# Substitutions in a minibinder against an Asp23/Gls24 family protein

The target was an Asp23/Gls24 family envelope stress response protein from Nocardioidaceae. Its site combined a sheet bearing aromatic and aliphatic side chains, an adjoining loop, and a partly hydrophobic helix near the C-terminus.

Target sequence: MTEDQERRAADAAMLPIVASLGPAGVLGAHWLPDRAGTPVVWIRTATEAGRVAVESYAWVRPQVQVILARLGLPPDKVLALRLEVTSAEAEDRLFEE

Starting minibinder, 63 residues: MELVKAREDEDYTFRVYRSGGRLYLIVFPKNGRAYLFVFPSGEGAALEEVDRLIERIIRKARR

Backbone model:
Amino acid sequence: MTEDQERRAADAAMLPIVASLGPAGVLGAHWLPDRAGTPVVWIRTATEAGRVAVESYAWVRPQVQVILARLGLPPDKVLALRLEVTSAEAEDRLFEE
Amino acid sequence: MELVKAREDEDYTFRVYRSGGRLYLIVFPKNGRAYLFVFPSGEGAALEEVDRLIERIIRKARR
Repeated sequence: MTEDQERRAADAAMLPIVASLGPAGVLGAHWLPDRAGTPVVWIRTATEAGRVAVESYAWVRPQVQVILARLGLPPDKVLALRLEVTSAEAEDRLFEE
Repeated sequence: MELVKAREDEDYTFRVYRSGGRLYLIVFPKNGRAYLFVFPSGEGAALEEVDRLIERIIRKARR
């Protein structure tokens, strides 16, 4: 699978991922590199409490993995999946004071 | 996805990506959790907004 095909598969998965995580307070999901340059799923929550909750839920990673696999992400990338979780509240705090 | 800009200062590493017609700013503190800012447009004025946001973050860190 080429990088373009992989990116398209991951991008197609982001809306289903958000929909499946909506009850947990997730606002968005994005396929973007982490600090090391490896593409990961970034999950944005509305509140910092929501971010902590999403990070604590053991079911979130497997659910994201299933969605990615169904949309065609290669098995090695699905198995190695990392999540980065951020919140809109934490973004605002970056600018306060 | 395309790396459009990278910048580093004393406290943060900034990376700007273009993907799916949008710009994304990822802010990596030296220590701690990364921040993701999502911009609705990937062109022109949005790059200027990204630059202004980076400068705001750098200024706040120096206070």

The binder's strands initially lay across target H30, L32 and W42 and reached the loop at target R35, while its fourth strand and helix met target L94 and F95. All structures and changes in binding described here came from computation, not experiment. Each design was built from and compared with the working design, the best sequence up to that point.

## R33→K and A34→G

R33→K with A34→G was predicted to be tolerated, and the starting sequence remained the working design. In this binder loop, lysine preserved arginine's salt bridge to target E55 and its closeness to the like-charged target R51. Glycine gave up alanine's contact with target W42 but made a backbone hydrogen bond to target T86, possibly an even trade.

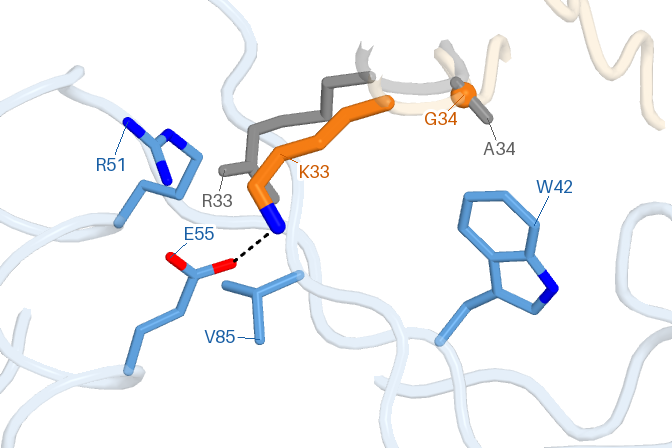
R33→K and A34→G beside target W42, R51, E55 and V85, with old side chains gray, new ones orange and target residues blue. Here and below, any dashes link polar atoms that lie close in one sampled model; the text counts only contacts that most of the models share.

## M1→K and R33→M

Combining M1→K with R33→M was predicted to be severely damaging. The binder's N-terminal methionine had rested against target L32, P33 and P39, but the variant could not be placed reliably, so its contacts were unknown. A charge may have suited that nonpolar patch poorly, although the loop substitution could also have contributed.

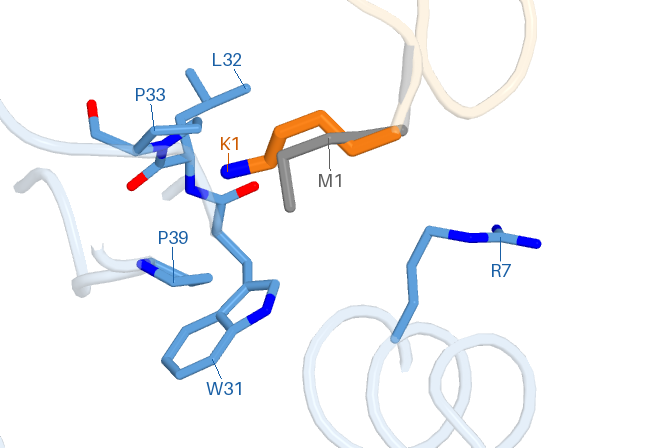
M1→K, with the variant superimposed on the earlier design's pose, near target R7, W31, L32, P33 and P39.

## R33→L and Y35→I

The prediction for R33→L with Y35→I was neutral, and neither was kept. Leucine still touched target R51, shedding both the charge repulsion there and the salt bridge to target E55, effects that may have cancelled. On the fourth strand, isoleucine covered target A90, E91 and L94 as tyrosine had, suggesting that a ring was unnecessary.

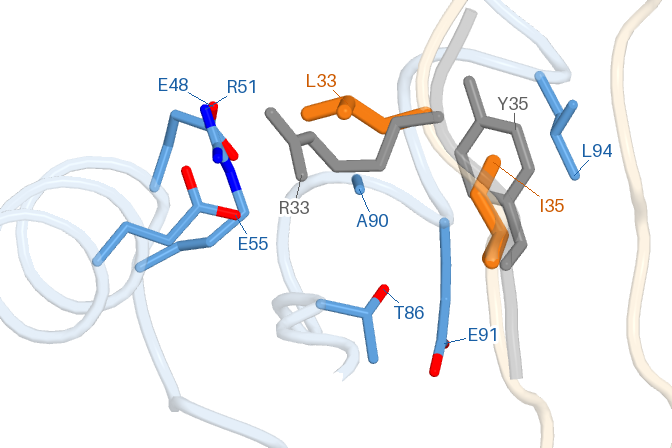
Y35→I and R33→L with target E48, R51, E55, T86, A90, E91 and L94.

## M1→W and P29→E

Together, M1→W and P29→E were predicted to be damaging. Tryptophan kept methionine's contacts and added target W31, while glutamate retained the third strand's backbone hydrogen bond to target R35. Binder R33 switched its salt bridge from target E55 to E48. These contacts did not clearly explain the setback.

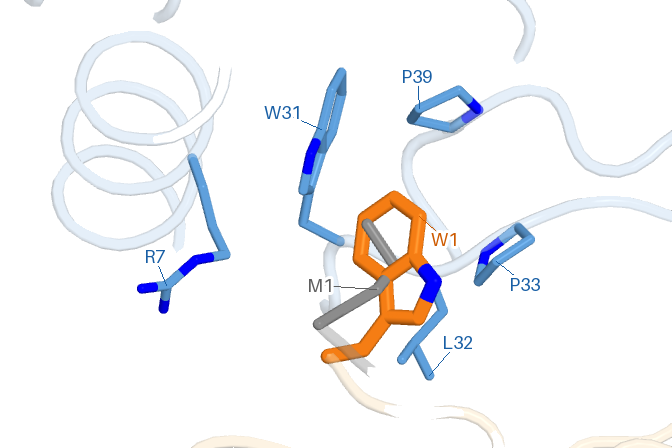
M1→W next to target R7, W31, L32, P33 and P39.

## F28→Y and L36→M

F28→Y and L36→M, on neighbouring strands, were predicted to be damaging as a pair. Phenylalanine had contacted target D34, R35 and W42; tyrosine kept only target R35, hydrogen bonding to its backbone while binder P29 lost its own bond there. Methionine retained leucine's contacts with target H30, L32 and W42 but not R44. Looser packing over the target's sheet was a plausible cause.

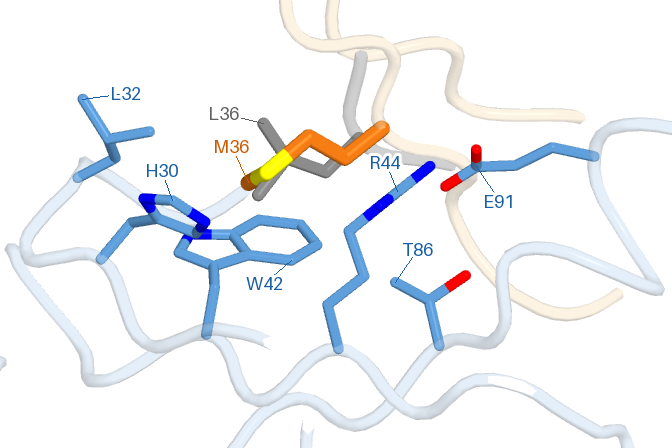
L36→M among target H30, L32, W42, R44, T86 and E91.

## Y35→H and G42→A

The design carrying Y35→H and G42→A was predicted to be tolerated, without displacing the working design. The smaller histidine ring reached target A90 and L94 but no longer E91. Binder position 42, in a loop, had no lasting contact in either form. Binder M1 also parted from target P39, and binder L36 from target R44, at little apparent cost.

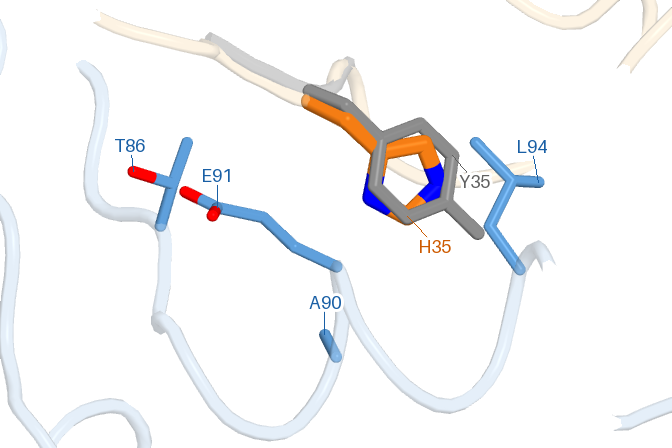
Y35→H facing target T86, A90, E91 and L94.

## R15→H and R56→L

Introducing R15→H and R56→L was predicted to be damaging. On the second strand, arginine had donated a hydrogen bond to the backbone of target R35, whereas the shorter histidine merely lay against that residue. In the binder's helix, leucine maintained the contact with target F95, making the lost hydrogen bond the likelier explanation.

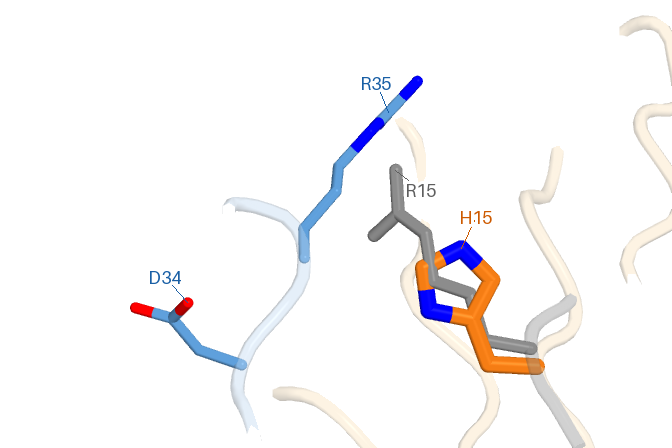
R15→H alongside target D34 and R35.

## R33→V and F37→L

R33→V with F37→L was predicted to be tolerated, leaving the working design unchanged. Valine stayed against target R51, without the repulsion or the salt bridge to target E55. On the fourth strand, leucine held target E91 and F95 but lost phenylalanine's reach to L94. Binder K60 also lost contact with target F95.

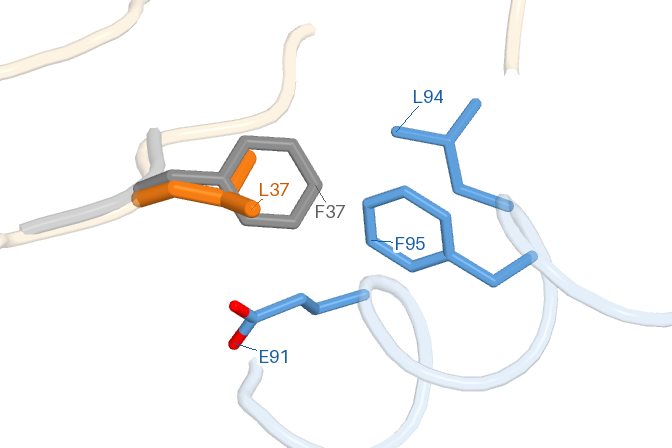
F37→L against target E91, L94 and F95.

## Y35→H and F37→L

Pairing Y35→H with F37→L was predicted to be advantageous, and both entered the working design. The original aromatic residues had each contacted target E91 and L94. Their smaller replacements divided that helix, histidine taking target A90 and L94 and leucine taking target E91 and F95. Elsewhere, binder I26 lost contact with target L32.

Each substitution had been neutral with a different partner. Shrinking both neighbours together may have let the strand fit the helix more comfortably, though the contacts alone did not establish this.

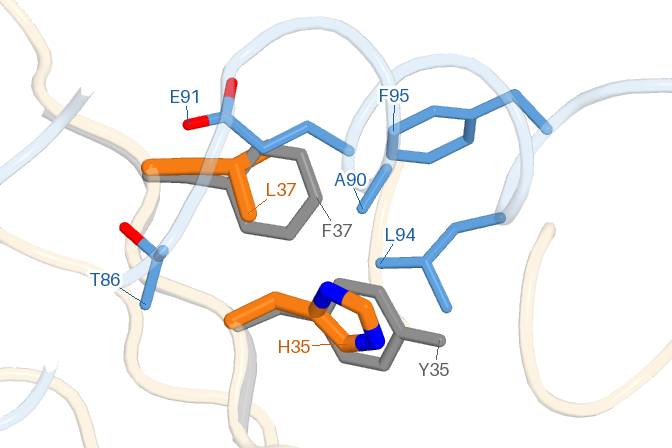
Y35→H and F37→L with target T86, A90, E91, L94 and F95.

## M1→P and A34→P

M1→P and A34→P were predicted to be advantageous together and were carried forward. Binder P1 met target L32 and P33, and binder P34 met target W42, just as their predecessors had. Proline offers a nonpolar ring and restricts the backbone, so a snugger fit or stiffer loop may have helped. Neither substitution could be credited alone.

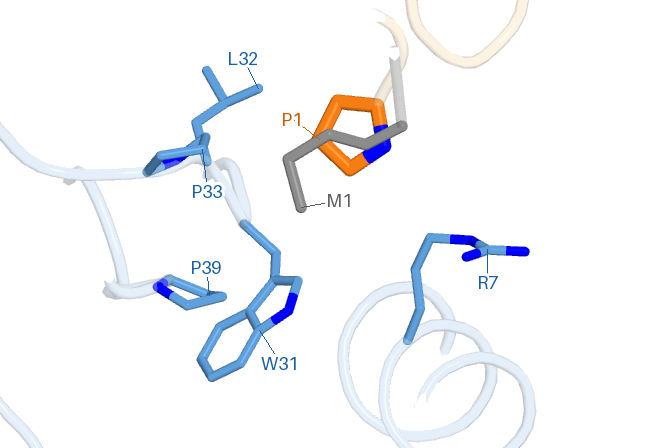
M1→P near target R7, W31, L32, P33 and P39.

## T13→I and Y24→F

Little change was predicted for T13→I with Y24→F, and they were not adopted. Binder position 13, on the second strand, only grazed target R35 either way. On the third strand, phenylalanine preserved contact with target H30 and L32, suggesting that the ring mattered more than its hydroxyl. Binder R63 gained a salt bridge to target E97, while binder P29 lost its hydrogen bond to target R35.

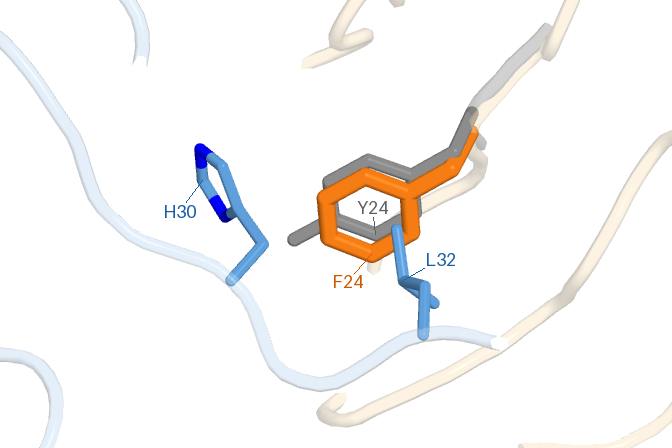
Y24→F beside target H30 and L32.

## Y24→F and K60→R

Y24→F with K60→R was predicted to be tolerated, and the working design stood. Phenylalanine again covered target H30 and L32. In the binder's helix, lysine had hydrogen bonded to the backbone of target R93 and E96. Arginine kept the latter bond and added contact with target L94 and F95, perhaps compensating.

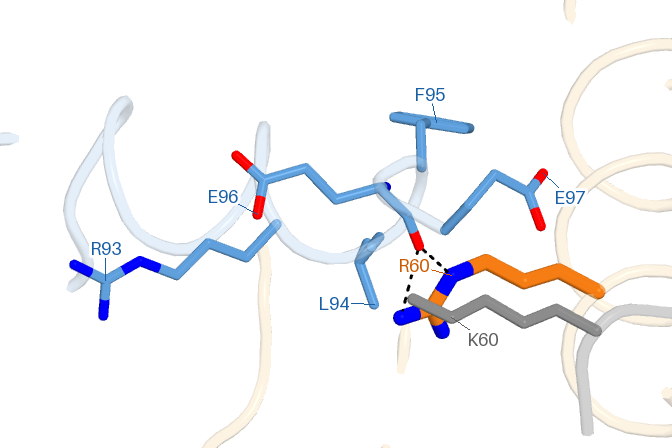
K60→R with target R93, L94, F95, E96 and E97.

## T13→I and L53→V

The combination of T13→I and L53→V was predicted to be neutral and was set aside. Isoleucine remained at the fringe of target R35, and valine, though shorter than leucine, still reached target F95 from the binder's helix. Binder V38 lost contact with target H30 without evident penalty.

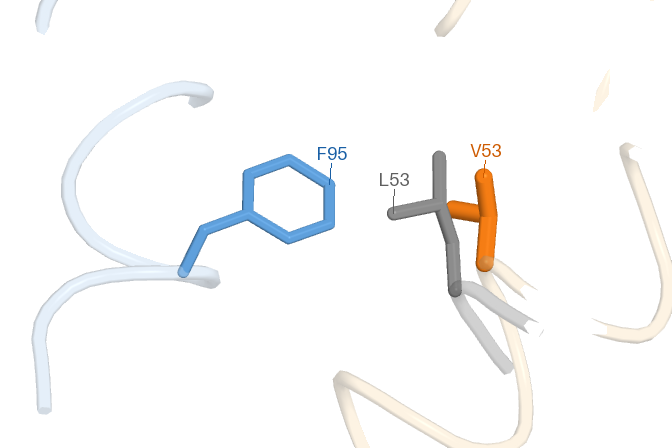
L53→V next to target F95.

## P1→L and L36→F

P1→L with L36→F was predicted to be severely damaging. At the N-terminus, leucine kept target P33 but lost target L32. In the working design, binder L36 had contacted target H30, L32 and W42 and made a backbone hydrogen bond to target R44. Phenylalanine extended the packing to target R44 and T86 but lost that bond, perhaps because its bulk displaced the strand. New hydrogen bonds from binder H35 to target T86 and binder R56 to target F95 did not rescue the design.

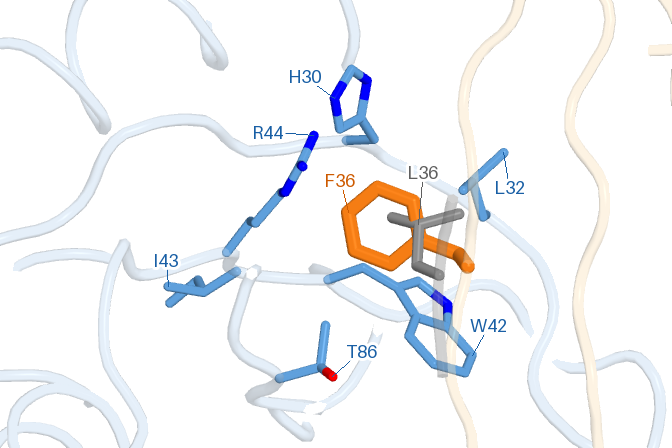
L36→F among target H30, L32, W42, I43, R44 and T86.

## P34→R and L36→A

For P34→R with L36→A, the predicted effect was damaging. Arginine found no stable partner where proline had met target W42. Alanine retained only target W42, losing target H30, L32 and the backbone bond to R44. Binder R33 also came away from target R51 and E55, suggesting that both loop and strand had loosened.

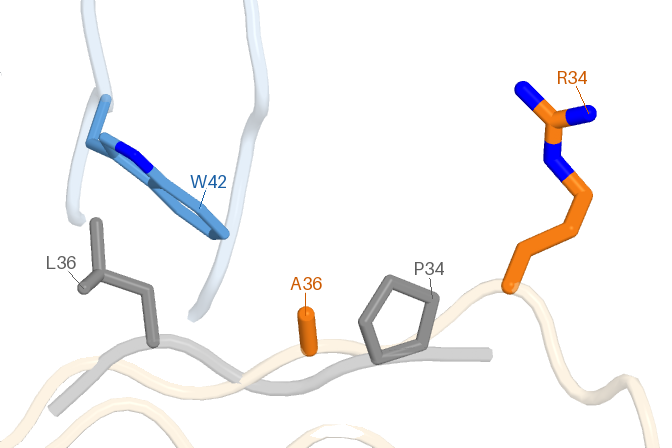
L36→A and P34→R near target W42, with the old binder superimposed on the new pose.

## R15→L and K60→M

Making R15→L and K60→M together was predicted to be strongly damaging. Binder R15 had hydrogen bonded to the backbone of target D34 and R35, and binder K60 to that of target R93 and E96. Neither nonpolar side chain could donate such bonds: leucine scarcely reached its former partners, and methionine simply lay against target F95 and E96. Binder P29 also lost its bond to target R35. Losing polar anchors in both regions probably explained the large effect.

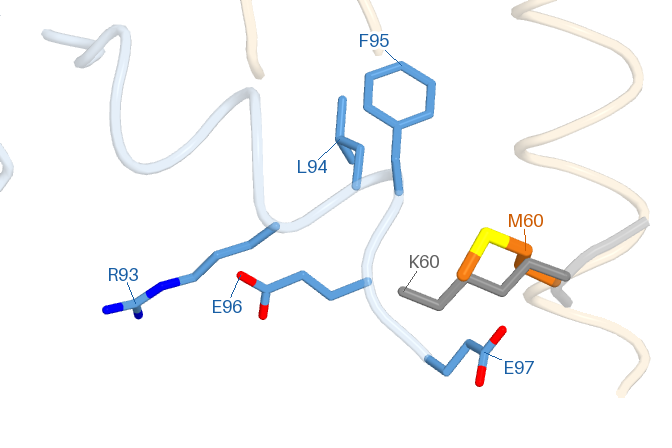
K60→M alongside target R93, L94, F95, E96 and E97.

## Y17→A and P29→K

Y17→A with P29→K was predicted to be severely damaging. The second-strand tyrosine had rested on target P33, a favourable type of ring pairing, whereas alanine only brushed target L32. Lysine preserved the backbone bond to target R35, but binder L36 lost its bond to target R44. Although binder I26 gained contact with target P33, the missing aromatic ring, the loss of proline's rigidity, or both may have weakened the fit.

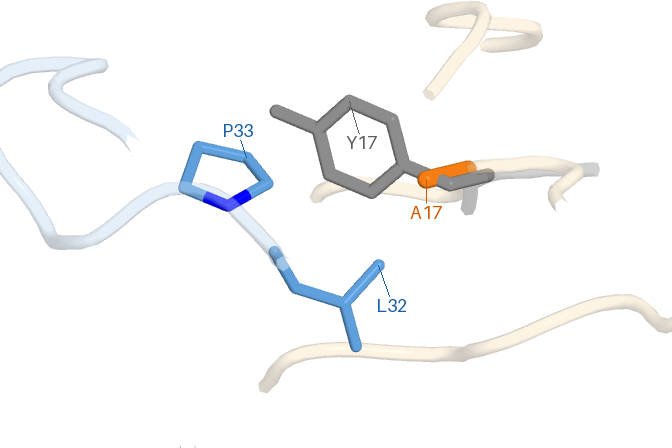
Y17→A beside target L32 and P33.

## The final design

The best design carried M1→P, A34→P, Y35→H and F37→L. It was predicted to bind better than the starting sequence, with a confidently modelled interface.

Final sequence: PELVKAREDEDYTFRVYRSGGRLYLIVFPKNGRPHLLVFPSGEGAALEEVDRLIERIIRKARR

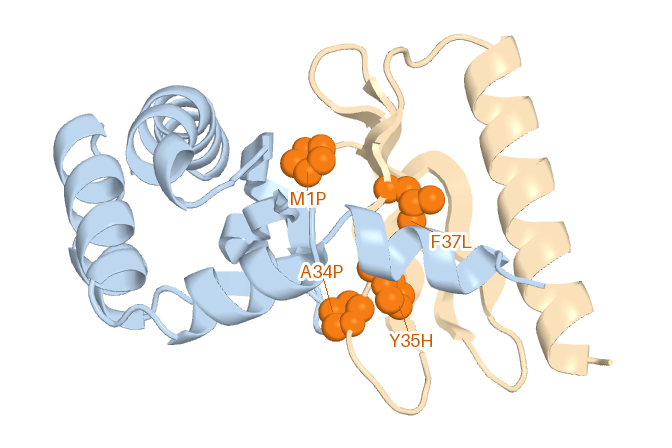
The whole final complex, with the target pale blue, the binder pale orange and side chains that differ from the start as orange spheres.

## What this target wants from a binder

The predictions favoured a closely fitted hydrophobic centre, with binder Y24, I26, F28 and L36 over the patch formed by target H30, L32 and W42, and binder Y17 on target P33. Leucine appeared to suit binder position 36, while position 24 accepted tyrosine or phenylalanine. Flanking this centre, they favoured long hydrogen-bond donors reaching the target's backbone: arginine at binder position 15, and lysine or arginine at 60.

Against the helix bearing target L94 and F95, binder H35 and L37 were favoured together, supported by binder L53, R56 and I57. Prolines at binder positions 1 and 34 were also favoured as a pair. The salt bridge from binder position 33 appeared dispensable.

The predictions argued against replacing binder L36 with alanine, methionine or phenylalanine, removing the donors at 15 and 60, or truncating Y17. Designs with tyrosine at binder position 28, a charge at 29, arginine at 34, or lysine, tryptophan or leucine at 1 also fared worse. Because substitutions always came in pairs, these preferences at individual positions remained inferences.